Client: The target is a DUF1840 domain-containing protein from Betaproteobacteria: MLVKFTSSTSGQIMMFAPVARQLLEIVGKDCNARGVITTEQLPDAIHRLREASADAKNPDHAEAVSPDENEDAKESVHVGLGQRAYPLIELLEWTRKEDGYVLWEASGDF

The starting nanobody, numbered sequentially along its chain, is: DVQLVESGGGLVQPGGSLRLSCAASESDFSSDFMAWYRQGPGEQRELVAVIDPKGKTNYADSVKGRFTISRDNAKNMVYLLMSNLRPEDTAVYYCNRHDSGPWGQGTQVTVSS

Predicted starting complex, target first:
Amino acid sequence: MLVKFTSSTSGQIMMFAPVARQLLEIVGKDCNARGVITTEQLPDAIHRLREASADAKNPDHAEAVSPDENEDAKESVHVGLGQRAYPLIELLEWTRKEDGYVLWEASGDF
Amino acid sequence: DVQLVESGGGLVQPGGSLRLSCAASESDFSSDFMAWYRQGPGEQRELVAVIDPKGKTNYADSVKGRFTISRDNAKNMVYLLMSNLRPEDTAVYYCNRHDSGPWGQGTQVTVSS
Repeated sequence: MLVKFTSSTSGQIMMFAPVARQLLEIVGKDCNARGVITTEQLPDAIHRLREASADAKNPDHAEAVSPDENEDAKESVHVGLGQRAYPLIELLEWTRKEDGYVLWEASGDF
Repeated sequence: DVQLVESGGGLVQPGGSLRLSCAASESDFSSDFMAWYRQGPGEQRELVAVIDPKGKTNYADSVKGRFTISRDNAKNMVYLLMSNLRPEDTAVYYCNRHDSGPWGQGTQVTVSS
């Protein structure tokens, strides 16, 4: 199942429902088939997503040990949430600059 | 139960115009994001236009520049003015909140010569 996020002022992005659910739960939204992140909600939504992405990379609460290889293995381990969130964060930030809102749609609740 | 009633559809020639109306009998939707959707033959329902409580609008690319969504919160009404209609605009048109909720019966728009 795909979820489409549409900015009122910019473009749109699509993602699979499990990823969209994870991101919308961080934002504090129910994963209904249709919904909106309002203009007034954009700053908080962006903050929550950035904080969750930073926590995934930041070892403050972890023992600071990542599996080490001589390559970027720890970067790939830590980039999962940040990489998945990045397209939505960009859409929200661009939309916020223009005082817009972001809609989402799916074929059903997810 | 919120009941939304769409009206104003009909048969028009290409290039023609129609205005669709959406009324709620028991609910005030003046603080909701309201939208028009359409479902053509053999197609999924698609978003056509959205209007927020303050009147900010967004349109599907296929209708941008031809359709205008508007609202009258005092009358609890939402409208879709359709201009320069094309055969591809033939569909059942639905009004709803851009949130969860039951669908009305819609109003048929047929664009044919």

Consultant: Every structure and outcome here is a computed view of the interface, not a laboratory measurement.

Client: The first trial is D99E in the binder's CDR3. True or false: it is predicted to bind less well than the starting design, our reference.

Consultant: True, far less well. Binder Asp99 only grazes target Asn32 and Arg34, yet with the longer glutamate no reliable binding mode emerges. Such faint contacts don't explain the drop.

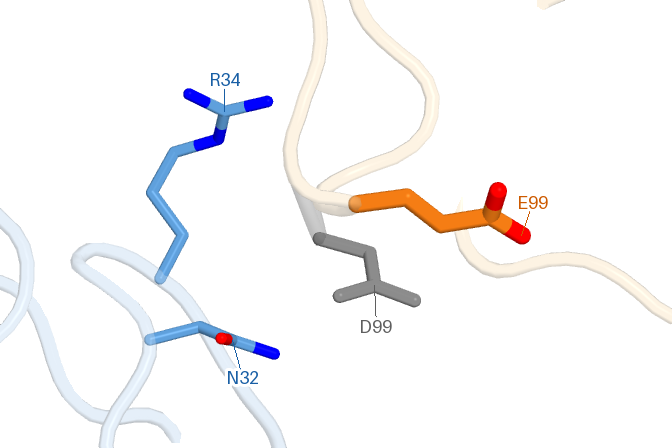
D99E overlaid on the earlier pose near target Asn32 and Arg34, with the old side chain gray, the new one orange and target residues blue. These views use one predicted model apiece and draw its polar contacts as dashes; the text goes by what most predictions agree on, which may be fewer bonds.

Client: Does F33S/V50P/N58K/S100N raise, lower or preserve predicted binding?

Consultant: It lowers it sharply, leaving the pose uncertain. In the reference, CDR1's Phe33 rests against target Val36, Thr38 and Tyr101. CDR2's Val50 and Asn58 meet target Leu103 and Ser8, and CDR3's Ser100 skims target Asn32 and Arg34. Lost hydrophobic packing may matter, but no replacement is isolated.

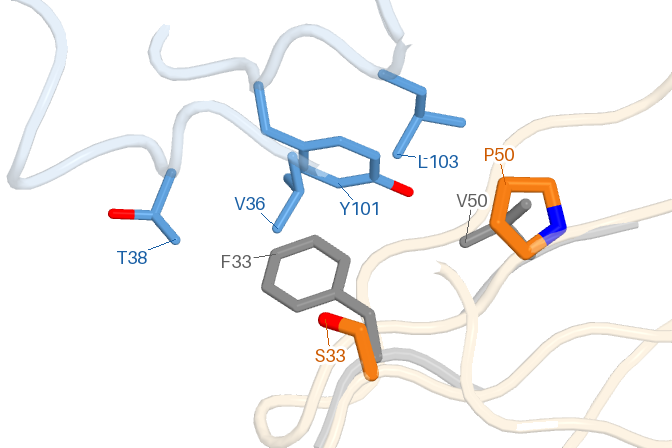
F33S and V50P overlaid on the earlier pose, with target Val36, Thr38, Tyr101 and Leu103.

Client: How would you characterise D52E, in CDR2?

Consultant: Very unfavourable for predicted binding. Glutamate still touches target Tyr101, as aspartate does, but binder Lys54 loses its salt bridge to target Glu40, and binder Lys56 its backbone hydrogen bond to Tyr101. The charge is unchanged, so the extra length probably displaces the loop.

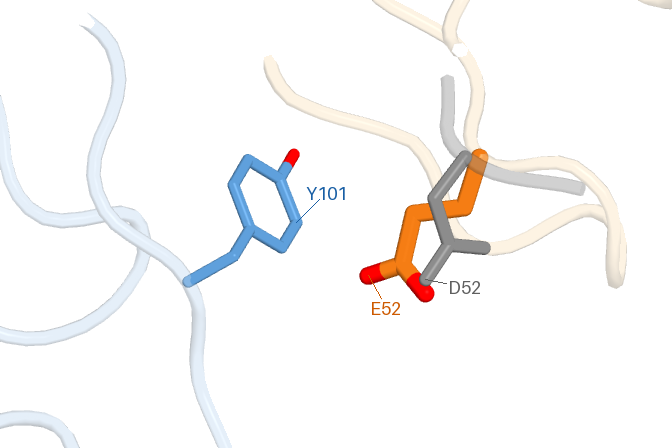
D52E beside target Tyr101.

Client: After D99E/S100G, does predicted binding go down?

Consultant: No, it goes up, and this becomes the reference. Binder Glu99 now lies against Gly35 and Val36 on a target strand, Gly100 just brushes target Arg34, and binder His98 gains a backbone hydrogen bond to that arginine. Since D99E alone fares badly, glycine's flexibility may let the glutamate settle.

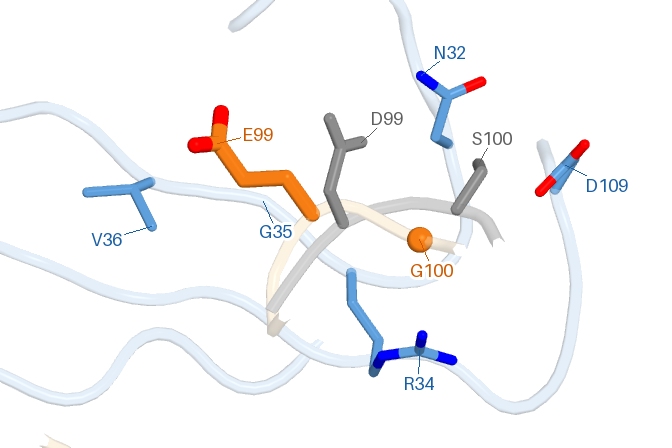
D99E and S100G with target Asn32, Arg34, Gly35 and Val36.

Client: Is T57Q/N96R/G100L/G101F bad news for binding?

Consultant: Yes, predicted binding suffers badly, with no dependable pose. CDR2's Thr57 has only marginal contact with target Tyr101, as do CDR3's Asn96, Gly100 and Gly101 with target Arg34. Added bulk, lost flexibility or an arginine near Arg34 could each contribute.

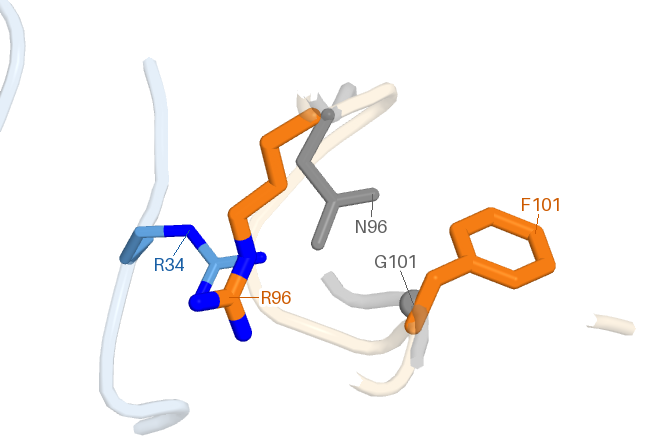
N96R and G101F overlaid on the earlier pose near target Arg34.

Client: True or false: with T57P, predicted binding falls below the reference.

Consultant: False, it improves, so proline is carried forward. Like threonine, it hardly touches target Tyr101, but neighbouring binder Asn58 now packs against that ring. Proline restricts the backbone and may hold CDR2 in a suitable shape.

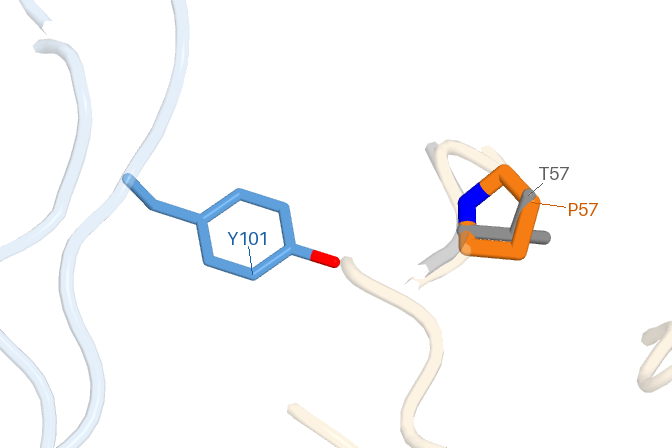
T57P near target Tyr101.

Client: Does F33L/E99D raise, lower or preserve predicted binding?

Consultant: It lowers it. Binder Leu33 keeps target Tyr101 and reaches Leu103, but gives up Val36 and Thr38. Binder Asp99 retains target Val36 without Gly35. The binder's Gly100 gains a backbone hydrogen bond to target Arg34, while its Asn58 leaves Tyr101.

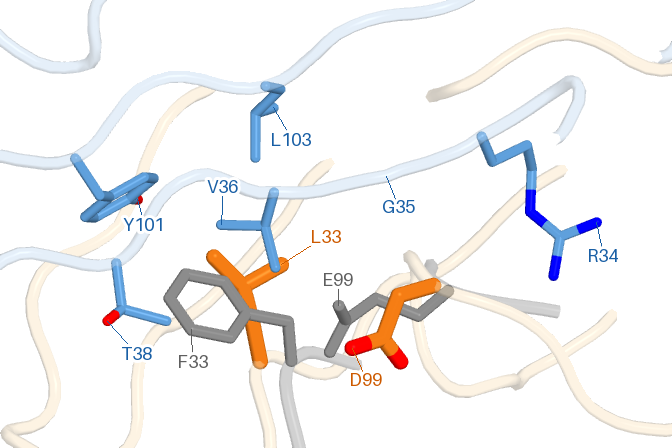
F33L and E99D with target Gly35, Val36, Thr38, Tyr101 and Leu103.

Client: What is the effect of F33L alone?

Consultant: Unfavourable: predicted binding declines. Leucine holds target Val36 and Tyr101 but misses Thr38, and binder Asn58 again loses Tyr101. A broad aromatic ring seems to cover this patch better than a branched side chain.

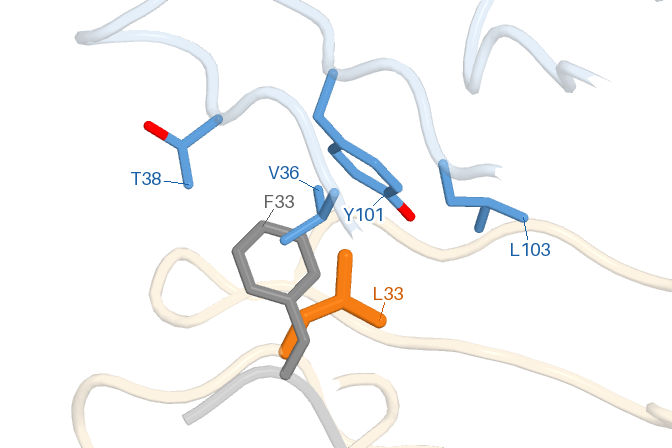
F33L with target Val36, Thr38, Tyr101 and Leu103.

Client: With N96Y/E99D, does predicted binding drop?

Consultant: Yes, steeply, and the binder has no convincing placement. A large ring replaces its Asn96 at the fringe of target Arg34, while its Glu99, which meets target Gly35 and Val36, is shortened. Crowding is possible, but the effects cannot be separated.

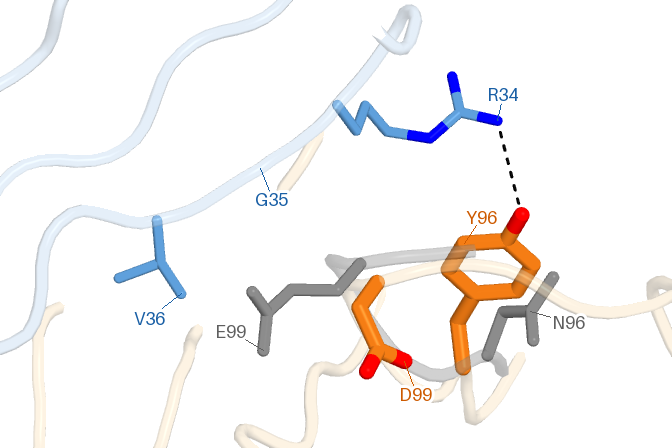
N96Y and E99D with target Arg34, Gly35 and Val36.

Client: Is D52Y/G101N bad news?

Consultant: Yes, predicted binding is far worse and the pose unresolved. Binder Asp52 sits against target Tyr101, where tyrosine may be too large, as glutamate seems to be. Replacing binder Gly101, at the edge of target Arg34, could also hurt.

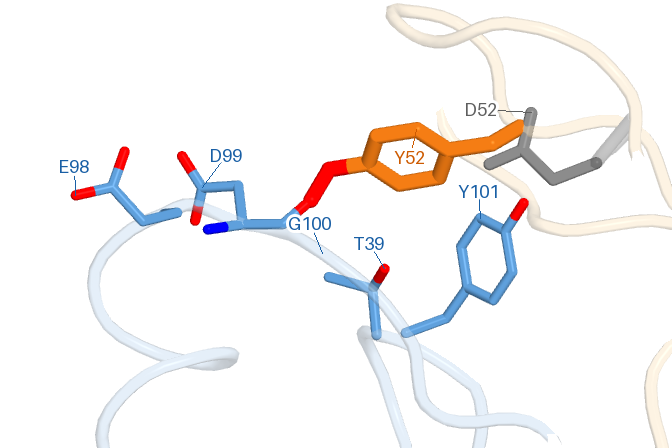
D52Y with target Thr39, Asp99 and Tyr101.

Client: True or false: D52S weakens predicted binding.

Consultant: False, it stays about level, and the reference keeps aspartate. Serine preserves the contact with target Tyr101, although binder Asn58 loses its own. Small size appears to matter more than charge at position 52.

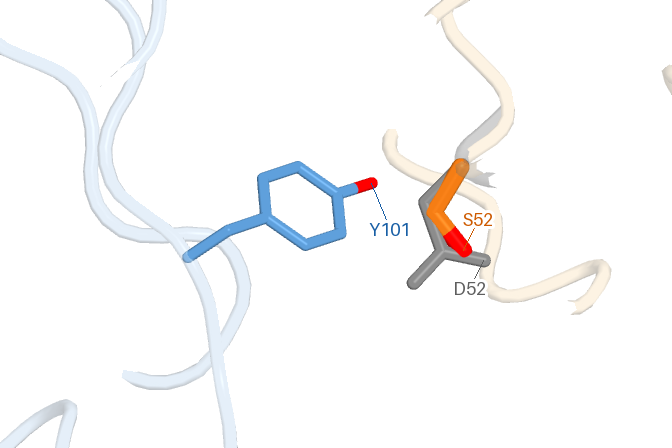
D52S beside target Tyr101.

Client: Does V50T/P57V raise, lower or preserve predicted binding?

Consultant: It lowers it greatly. Binder Thr50 keeps valine's contact with target Leu103 and adds a hydrogen bond to Tyr101. Binder Val57 remains peripheral to that tyrosine, and Asn58 slips off it. A polar group beside Leu103, or the loss of proline's rigidity, may outweigh the new bond.

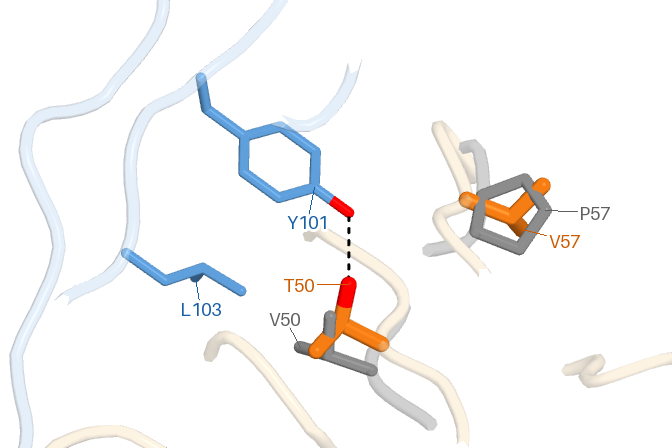
V50T and P57V with target Tyr101 and Leu103.

Client: How would you characterise F33L/K56R/E99D/G100E?

Consultant: Strongly unfavourable in the prediction, with no trustworthy pose. Besides the known cost of F33L, it changes both CDR3 residues that earlier helped as a pair. It also replaces CDR2's Lys56, which hydrogen-bonds to the backbone of target Asp99 and, through its own backbone, to target Tyr101. The individual shares are unknown.

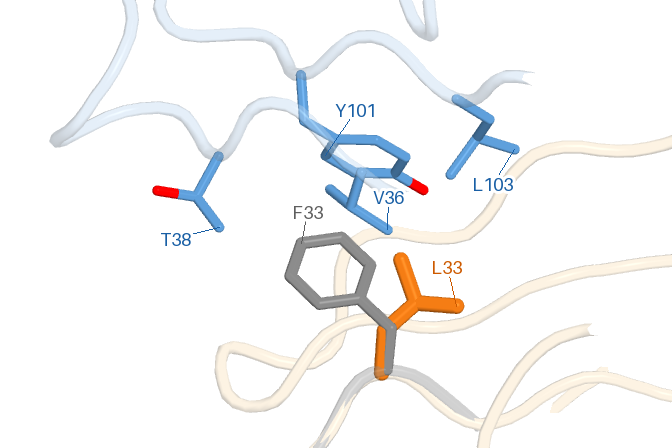
F33L overlaid on the earlier pose, with target Val36, Thr38, Tyr101 and Leu103.

Client: After P57I, does predicted binding go down?

Consultant: Yes, it does. Isoleucine, like proline, only grazes target Tyr101, and binder Asn58 loses its packing there. D52S sheds that contact without clear cost, so proline's backbone constraint is the likelier explanation.

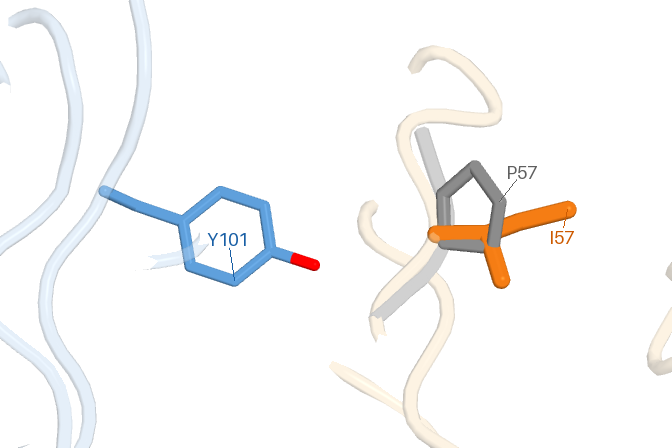
P57I near target Tyr101.

Client: Is D52M/N58K/R97Y/E99D bad news?

Consultant: Yes, predicted binding falls a long way, and no clear pose remains. In the reference, binder Asp52 and Asn58 both touch target Tyr101, Asn58 also meets Ser8, Arg97 makes a backbone hydrogen bond to target Arg34, and Glu99 covers target Gly35 and Val36. Methionine may crowd position 52, but any of these replacements could be responsible.

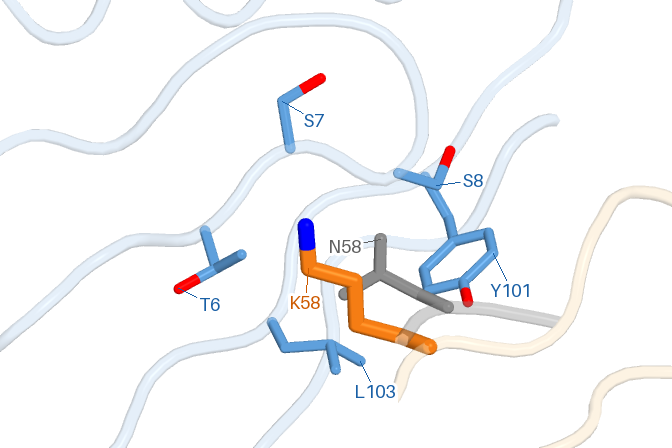
N58K with target Thr6, Ser8, Tyr101 and Leu103.

Client: True or false: S31T, in CDR1, reduces predicted binding.

Consultant: False, it is about the same, and the reference stands. Neither serine nor threonine makes lasting contact with the target, which probably explains the indifference.

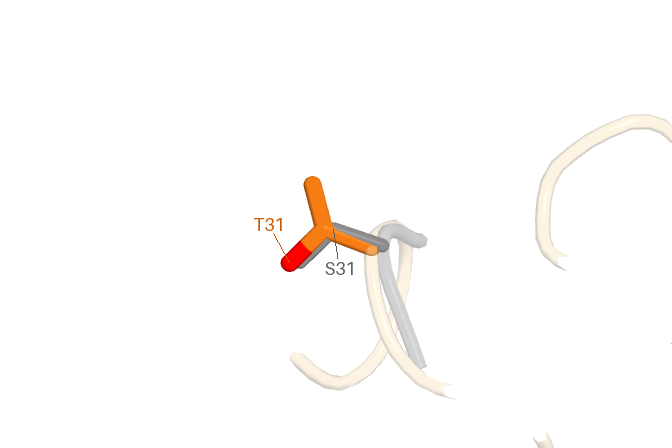
S31T, with no target residue close enough to be drawn.

Client: Does F33Y/N58Y/N96I/H98Y raise, lower or preserve predicted binding?

Consultant: It raises it, giving a new reference. Binder Tyr33 keeps phenylalanine's contacts. Binder Tyr58 adds target Thr6 to Ser8 and Tyr101, plus a backbone hydrogen bond to Tyr101. Binder Ile96 stays marginal to target Arg34.

In CDR3, Tyr98 keeps histidine's packing against target Arg34, Gly35 and Leu103 and its hydrogen bonds with Arg34 and Trp104. It gains Val36 but loses Glu105 and the hydrogen bond to Gly35. In the framework, Tyr37 switches from target Arg34 to hydrogen-bonding and packing with Glu105, which Leu47 leaves. Binder Lys56 gains a hydrogen bond to target Thr39. Wider aromatic coverage may explain the gain, though no single replacement can be credited.

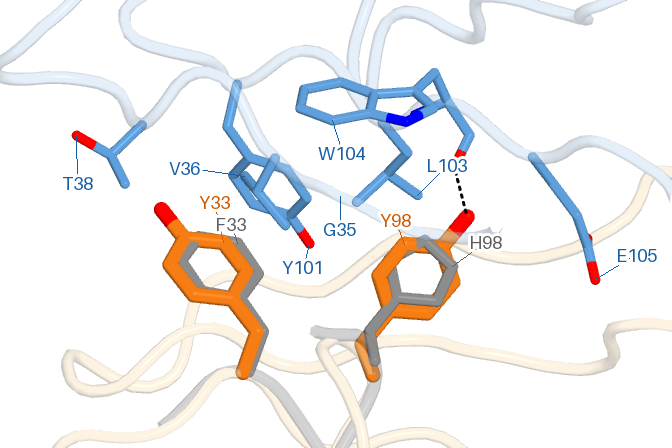
H98Y and F33Y with target Gly35, Val36, Thr38, Tyr101, Leu103 and Trp104.

Client: Which design is best overall?

Consultant: That one, carrying F33Y/T57P/N58Y/N96I/H98Y/D99E/S100G. It has a confidently modelled interface and is predicted to bind far better than the start: DVQLVESGGGLVQPGGSLRLSCAASESDFSSDYMAWYRQGPGEQRELVAVIDPKGKPYYADSVKGRFTISRDNAKNMVYLLMSNLRPEDTAVYYCIRYEGGPWGQGTQVTVSS

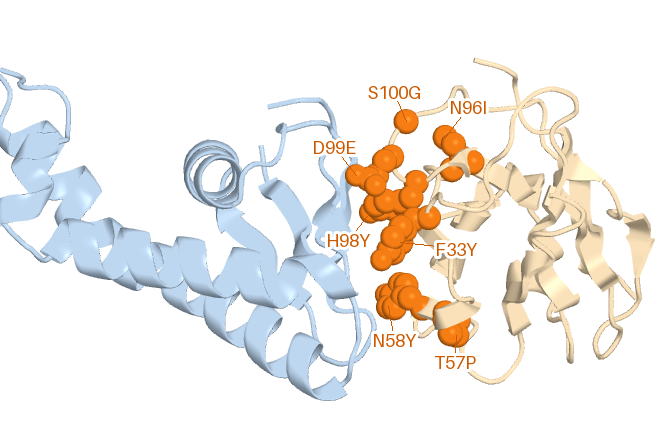
The final complex, with the target pale blue, the binder pale orange and side chains that differ from the start as orange spheres.

Client: What does this target want from a binder?

Consultant: The predictions favour aromatic cover over its strands and adjoining loops: binder position 33 on target Val36, Thr38 and Tyr101, position 58 on Thr6, Ser8 and Tyr101, and position 98 on Arg34, Gly35, Val36 and Leu103. In CDR2 they favour hydrophobic Val50, a small residue at 52 and proline at 57, and in CDR3, Glu99 paired with Gly100. The best model also has salt bridges from binder Lys54 and Lys56 to target Glu40 and Asp99, and a hydrogen bond from binder Tyr37 to target Glu105.

They disfavour leucine at 33, a longer side chain at 52, giving up Pro57, and Glu99 beside Ser100. Arginine or tyrosine at 96, lysine at 58 and replacements of the glycines at 100 and 101 also look risky, though these appear only in combinations.